# A nanobody against ribonuclease VapC

A lone tryptophan, the only one in the target sequence, sat in a loop at a largely helical binding site on ribonuclease VapC from Halobacteriales. The binder was a nanobody (VHH). Its structures and binding effects, however believable, were all computed rather than measured.

Target sequence: MIFLNSSVLADYLRGHEYAGKYAREQKPAALHTSSTVMRELFYGALNHASQSQTIETVAESLSWLEVIPFTFEDAAEAAAIREELYSNGTPIQTPDVLLAGSVRRAGGTVVTRDRDFEHVEDLDVERRPQEH

Starting nanobody: QVQLVESGGGLVQAGGSLRLSCAASGFTYPPLVIYWYRQAPGKEREWVAAINSYGDSTEYADSVKGRFTISRDNAKNTVYLQMNSLKPEDTAVYYCYVLGKSEYWGQGTQVTVSA

The predicted pose of the binder on its target:
Amino acid sequence: MIFLNSSVLADYLRGHEYAGKYAREQKPAALHTSSTVMRELFYGALNHASQSQTIETVAESLSWLEVIPFTFEDAAEAAAIREELYSNGTPIQTPDVLLAGSVRRAGGTVVTRDRDFEHVEDLDVERRPQEH
Amino acid sequence: QVQLVESGGGLVQAGGSLRLSCAASGFTYPPLVIYWYRQAPGKEREWVAAINSYGDSTEYADSVKGRFTISRDNAKNTVYLQMNSLKPEDTAVYYCYVLGKSEYWGQGTQVTVSA
């Protein structure tokens, strides 16, 4: 299962070519994200002043995604990841820990612009855009 | 019914200009990102430009940067592609595109640039 994080989806919503290309090339397969990522994107939309940007327009623009609820079991996995990161001295931001919990529990892959997910043990990470 | 309708194509001499329009209808809400693509004879469809719903974030293929400008008028639900300094290599059918629950393509508009 492939999960897009907030950095990639925000770039998609801005029209960045690498993100749009990824979504188009992968769209026959179900692409996923977590409801916690959607919360971040909805909040970003509500803070944008132009064009009646709304929760509904973001949801419509991302209607090709499957949004996975953040579950009780994901919360347990995210707590374990947080502890592992502290023990290794490599803390990452809480929203990323929540997504990592959902993705690792599902045995999936996170697609991200950031290196931070690479600190999470037993998590498949795909970085985008690809370096030259 | 979701529809994308391109217009404004035609025949123009090299160095000339054209403005393409893409009228979007049938969406519950305006799509956030609208793309322009083009397909030259015997070639694969290639990306040209993108614009977000705000009109404040645009991106262009390297081959058209500085010559093409994408814009939108959300009151008319229409996206524009202003093409300046046209070259014979710009000859193609131009399509607008939206990714929603499925792919939505317009029927295209022909642009022909003569030497």

Numbering is sequential along each chain and follows no antibody scheme. Initially, the nanobody's CDR1 lay mainly against the target helix around Thr57, CDR2 near Arg14 and Gln53, and CDR3 beside Arg24 and Trp64. Each mutant was built from and compared with the incumbent, the best design up to that point.

## 1. Gly55Glu

Gly55 in CDR2 had no steady contact with the target. Swapping it for glutamate made predicted affinity much higher, and the mutant became the incumbent.

Glu55 lay against target Arg14 and formed a salt bridge, the likely source of the gain. Its neighbors also shifted: binder Asn52 replaced Ser57 as the hydrogen-bond partner of the Arg14 backbone, and binder Tyr54 traded packing against target His48 and Ser50 for Ala10.

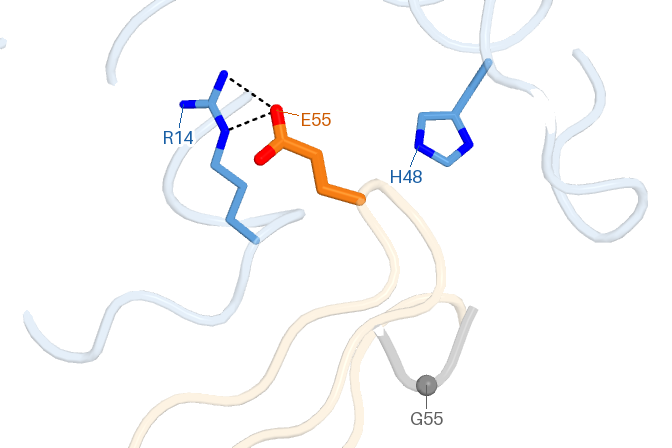
Gly55Glu near target Arg14 and His48, with the old binder laid onto the new pose, the old side chain gray, the new one orange and target residues blue. Each close-up shows one of several predicted models, with close polar atoms joined by dashes; the description keeps to bonds found in a majority of the models.

## 2. Ala50Leu + Leu99Trp

Ala50 in CDR2 rested on target Gly15. Leu99 in CDR3 touched target Ala23 and Trp64, and its backbone hydrogen-bonded to Tyr12. The pair of swaps was predicted to be very harmful and was dropped.

The mutant could not be placed reliably on the target. Both swaps added bulk at existing contacts, so crowding was plausible, but neither could be blamed individually.

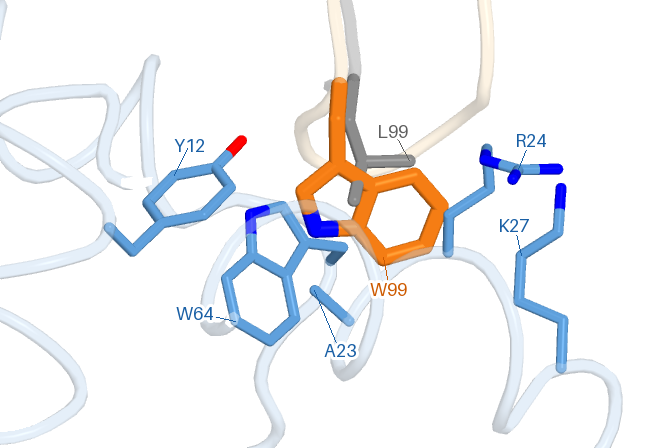
Leu99Trp laid onto the earlier pose, among target Tyr12, Ala23, Arg24, Lys27 and Trp64.

## 3. Glu55Arg + Leu99Ile

Binder Glu55 held the salt bridge to target Arg14, while Leu99 lay against target Ala23 and Trp64. This mutant badly underperformed in silico, leaving the incumbent in place.

No trustworthy binding geometry emerged. Arginine might have repelled target Arg14, and isoleucine, which branches nearer the backbone than leucine, might have fitted poorly. The two effects were not separated.

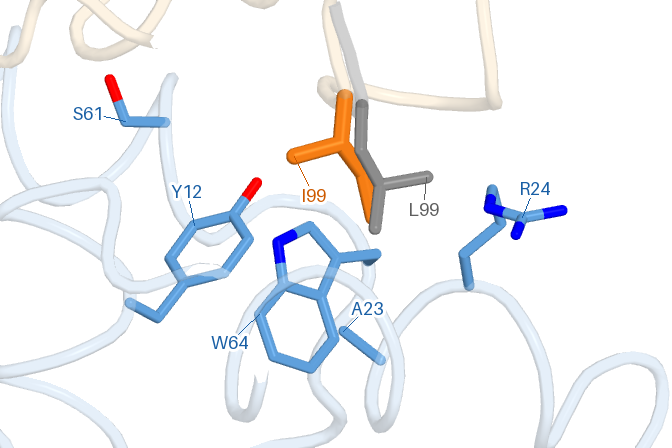
Leu99Ile laid onto the earlier pose, with target Tyr12, Ala23, Arg24, Ser61 and Trp64.

## 4. Ser53Arg

Ser53 in CDR2 only grazed target Ser50, Ser52 and Gln53. Arginine here was expected to hurt greatly and was not kept.

The complex was too uncertain for new contacts to be read. A long, charged side chain may have lacked room so close to the target loop.

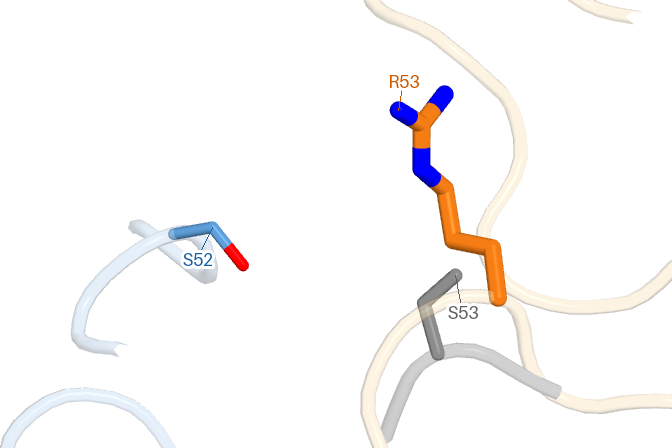
Ser53Arg beside target Ser52.

## 5. Pro31Tyr

Pro31 in CDR1 made glancing contact with target Ser61. The swap to tyrosine was predicted to be harmless but brought no clear benefit, so the incumbent stayed.

Tyr31 hydrogen-bonded to target Glu60 and leaned on both Glu60 and Ser61. Elsewhere, binder Leu32 reached target Leu13, and binder Tyr54 reached Arg14. The added contacts did not explain the flat result.

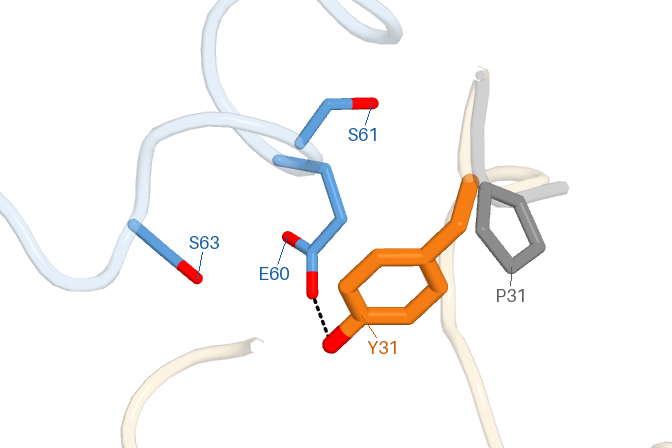
Pro31Tyr with target Glu60, Ser61 and Ser63.

## 6. Lys101Ser

Lys101 in CDR3 used its backbone to hydrogen-bond to target Ser63. Predicted affinity was lower with serine, and lysine was retained.

Ser101 made the same bond, so the contacts left the loss unexplained. Lysine might have offered longer-range attraction to this acidic target.

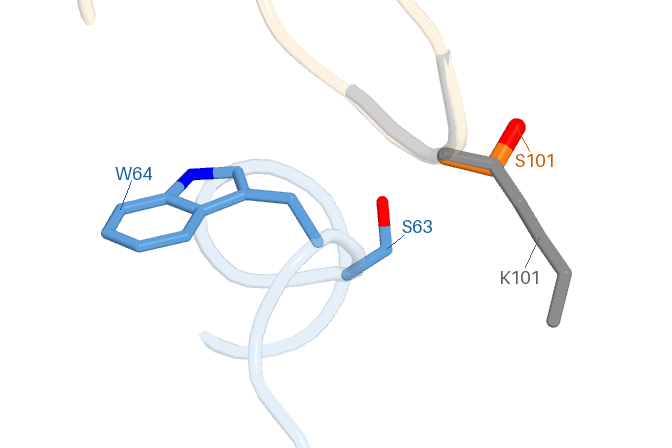
Lys101Ser next to target Ser63 and Trp64.

## 7. Tyr35His

Tyr35 in CDR1 brushed target Tyr12, Gly15 and Gly20. The histidine mutant outperformed the incumbent in silico and replaced it.

His35 settled against target Gly15, and the backbone of binder Tyr54 gained a hydrogen bond to target His48. Glycine leaves the main chain exposed, and the smaller ring perhaps fitted that surface more closely.

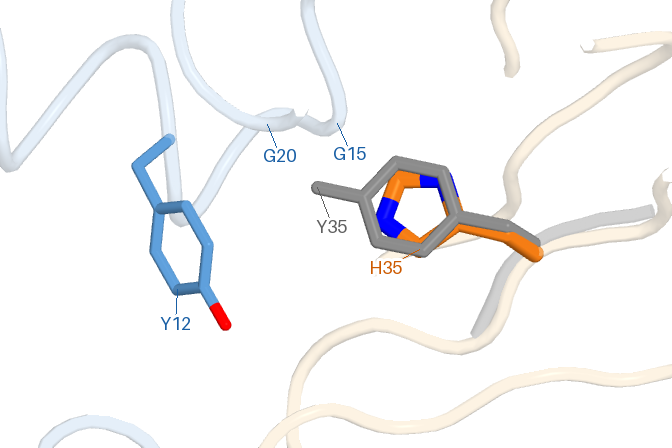
Tyr35His with target Tyr12, Gly15 and Gly20.

## 8. Tyr97Asp

Tyr97 in CDR3 lay against target Arg24. With aspartate there, the mutant was far inferior by the score and was set aside.

Its position on the target was uncertain. Aspartate can pair with arginine, but there was no dependable structure to show such a pair in this sequence, or to explain the drop.

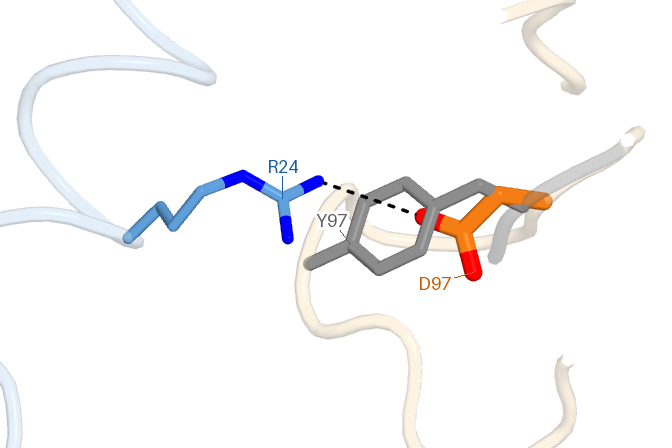
Tyr97Asp beside target Arg24.

## 9. Tyr54Phe

Tyr54 in CDR2 covered target Ala10 and Leu13, while its backbone hydrogen-bonded to His48 and Gln53. Removing its hydroxyl was predicted to be harmful, and tyrosine stayed.

Phe54 preserved those contacts and added packing against target Arg14 and Gln53. Nothing in that pattern accounted for the loss.

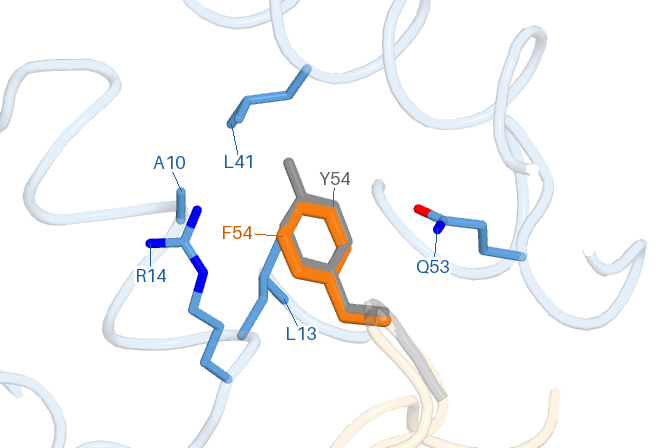
Tyr54Phe among target Ala10, Leu13, Arg14, Leu41 and Gln53.

## 10. Leu32Ser + Ser53Thr

Leu32 in CDR1 nestled among target Leu13, Thr57, Val58 and Ser61, its backbone hydrogen-bonded to Ser61. The backbone of binder Ser53 bonded to target Gln53. Together the swaps left predicted affinity much lower, and both were discarded.

Ser32 made only a hydrogen bond to Ser61, and Thr53 had no steady partner. Other contacts rearranged, with binder His35 leaving target Gly15. Losing leucine from a nonpolar patch was a likely cause, although the threonine could have contributed.

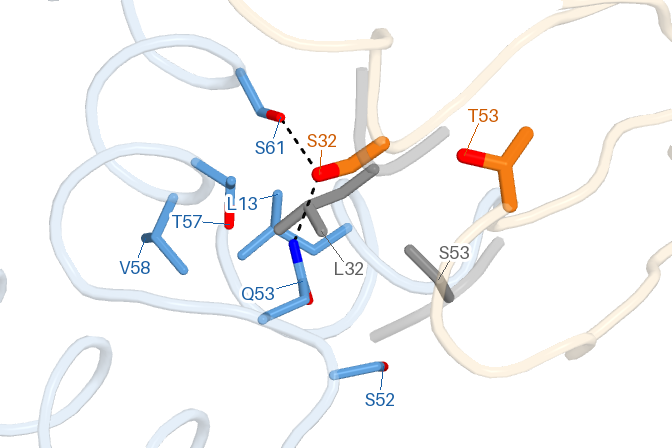
Leu32Ser + Ser53Thr with target Leu13, Ser52, Gln53, Thr57, Val58 and Ser61.

## 11. Tyr29Asp + Leu99Ile

Tyr29 in CDR1 lay across target Glu56, Thr57 and Glu60, and binder Leu99 contacted target Tyr12, Ala23 and Trp64. The combination was expected to hurt severely, so the incumbent stood.

No reliable pose was found. Aspartate beside two target glutamates could have been repelled. However, both mutants carrying Leu99Ile fared badly, and that swap, never tested alone, remained a suspect too.

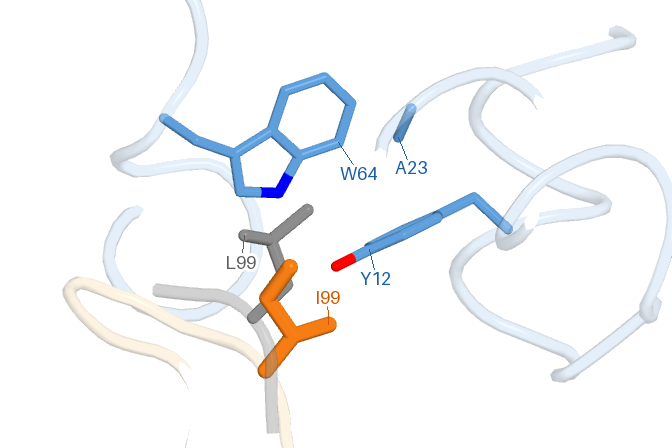
Leu99Ile near target Tyr12, Ala23 and Trp64.

## 12. Tyr54Phe + Gly100Ser

Binder Tyr54 rested on target Ala10 and Leu13, and Gly100 in CDR3 shared a main-chain hydrogen bond with target Trp64. Predicted affinity was about unchanged, and neither swap was carried forward.

Phe54 made the same contacts as in mutant 9, and Ser100 kept the bond to Trp64. Since Tyr54Phe alone had underperformed, serine apparently offset its cost, perhaps by stiffening CDR3.

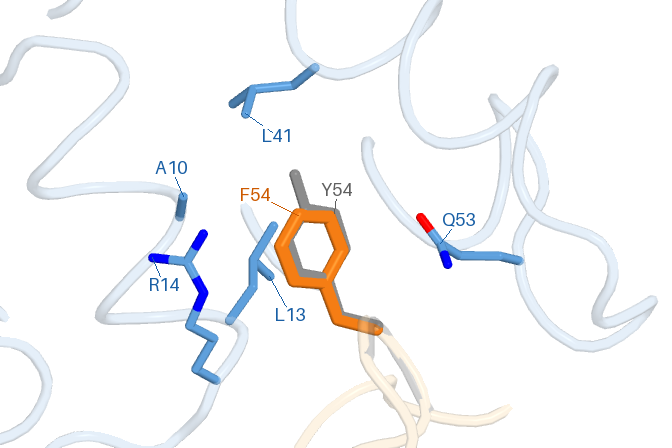
Tyr54Phe with target Ala10, Leu13, Arg14, Leu41 and Gln53.

## 13. Tyr97Asp + Ser102Lys

In CDR3, Tyr97 touched target Arg24, whereas Ser102 had no lasting target contact. This pair was predicted to be helpful, and the mutant became the incumbent.

Asp97 formed a salt bridge with Arg24. Binder Glu103 formed another, and binder Tyr37 and Leu99 closed against the same arginine, probably giving it a more complementary pocket. Lys102 found no steady partner, yet it was the only difference from mutant 8. It may have acted indirectly, through the loop's shape or charge balance.

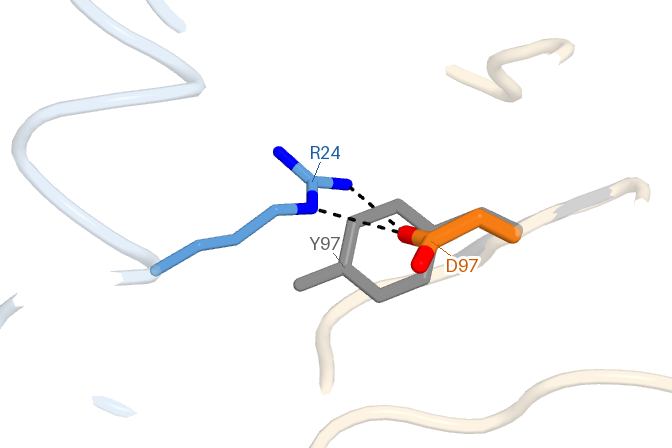
Tyr97Asp facing target Arg24.

## 14. Asp97Tyr

This swap restored tyrosine in place of binder Asp97, the salt-bridge partner of target Arg24, while keeping Lys102. The reversion was inferior by the score, and Asp97 remained.

Tyr97 lay against Arg24, binder Leu99 lost touch with that arginine, and binder Glu103 gained a salt bridge to target Lys27. With Lys102 present, charge pairing thus seemed to suit Arg24 better than aromatic packing did.

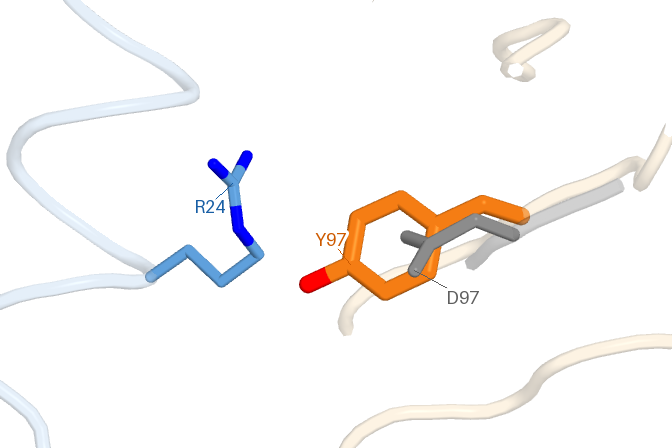
Asp97Tyr beside target Arg24.

## 15. Val98Gln

Val98 in CDR3 had only marginal contact with target Arg24. Glutamine underperformed by a wide margin in silico and was rejected.

Gln98 skimmed target Glu60 and Ser61. The backbone bonds from binder Gly100 to target Trp64 and from Lys101 to target Ser63 disappeared, as did the packing of binder Glu103 against Arg24. Valine, which favors an extended backbone, probably helped hold CDR3 in position.

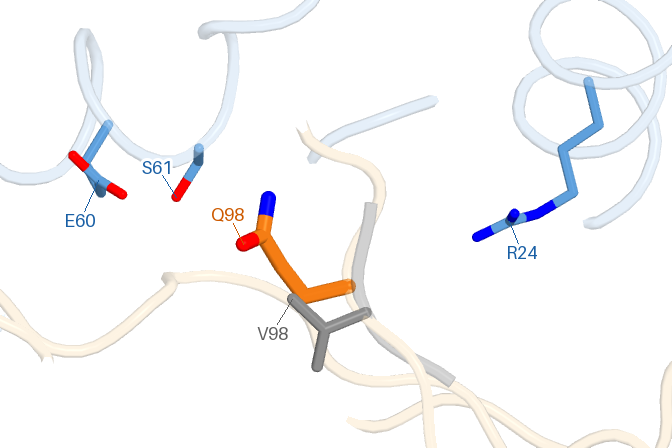
Val98Gln with target Arg24, Glu60 and Ser61.

## The final design

Mutant 13 was the best overall, carrying Tyr35His + Gly55Glu + Tyr97Asp + Ser102Lys. Its predicted affinity was far higher than the starting nanobody's, and its interface was modelled with confidence.

Final sequence: QVQLVESGGGLVQAGGSLRLSCAASGFTYPPLVIHWYRQAPGKEREWVAAINSYEDSTEYADSVKGRFTISRDNAKNTVYLQMNSLKPEDTAVYYCDVLGKKEYWGQGTQVTVSA

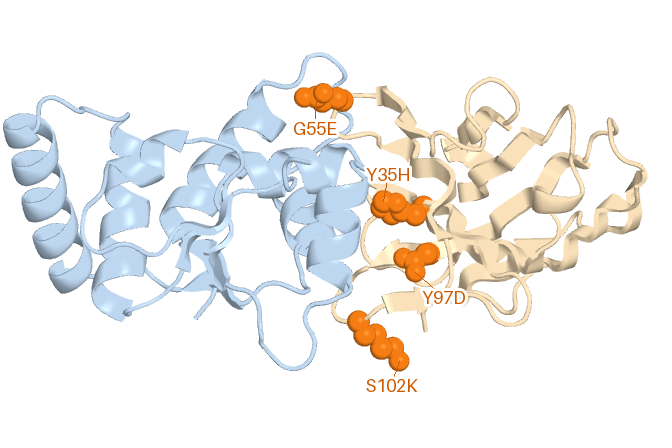
The whole final complex, with the target pale blue, the binder pale orange and side chains that differ from the start as orange spheres.

## What this target wants from a binder

The predictions favored acidic side chains opposite the site's arginines: binder Glu55 for target Arg14, and Asp97 with Glu103 for target Arg24. Asp97 was favored only alongside Lys102.

Packing was carried by binder Tyr29 and Leu32 on the target's Thr57 helix, Tyr54 over target Ala10 and Leu13, and Leu99 beside target Trp64. On the binder, histidine was preferred to tyrosine at 35, tyrosine to phenylalanine at 54 (unless Ser100 was present), and lysine to serine at 101. Val98 appeared to support the backbone bonds from CDR3 to target Ser63 and Trp64.

The predictions disfavored arginine at binder position 53 and glutamine at 98, although the original residues there hardly met the target. Paired swaps also cautioned, less conclusively, against aspartate at 29, a small polar residue at 32, extra bulk at 50, positive charge at 55, and tryptophan or isoleucine at 99.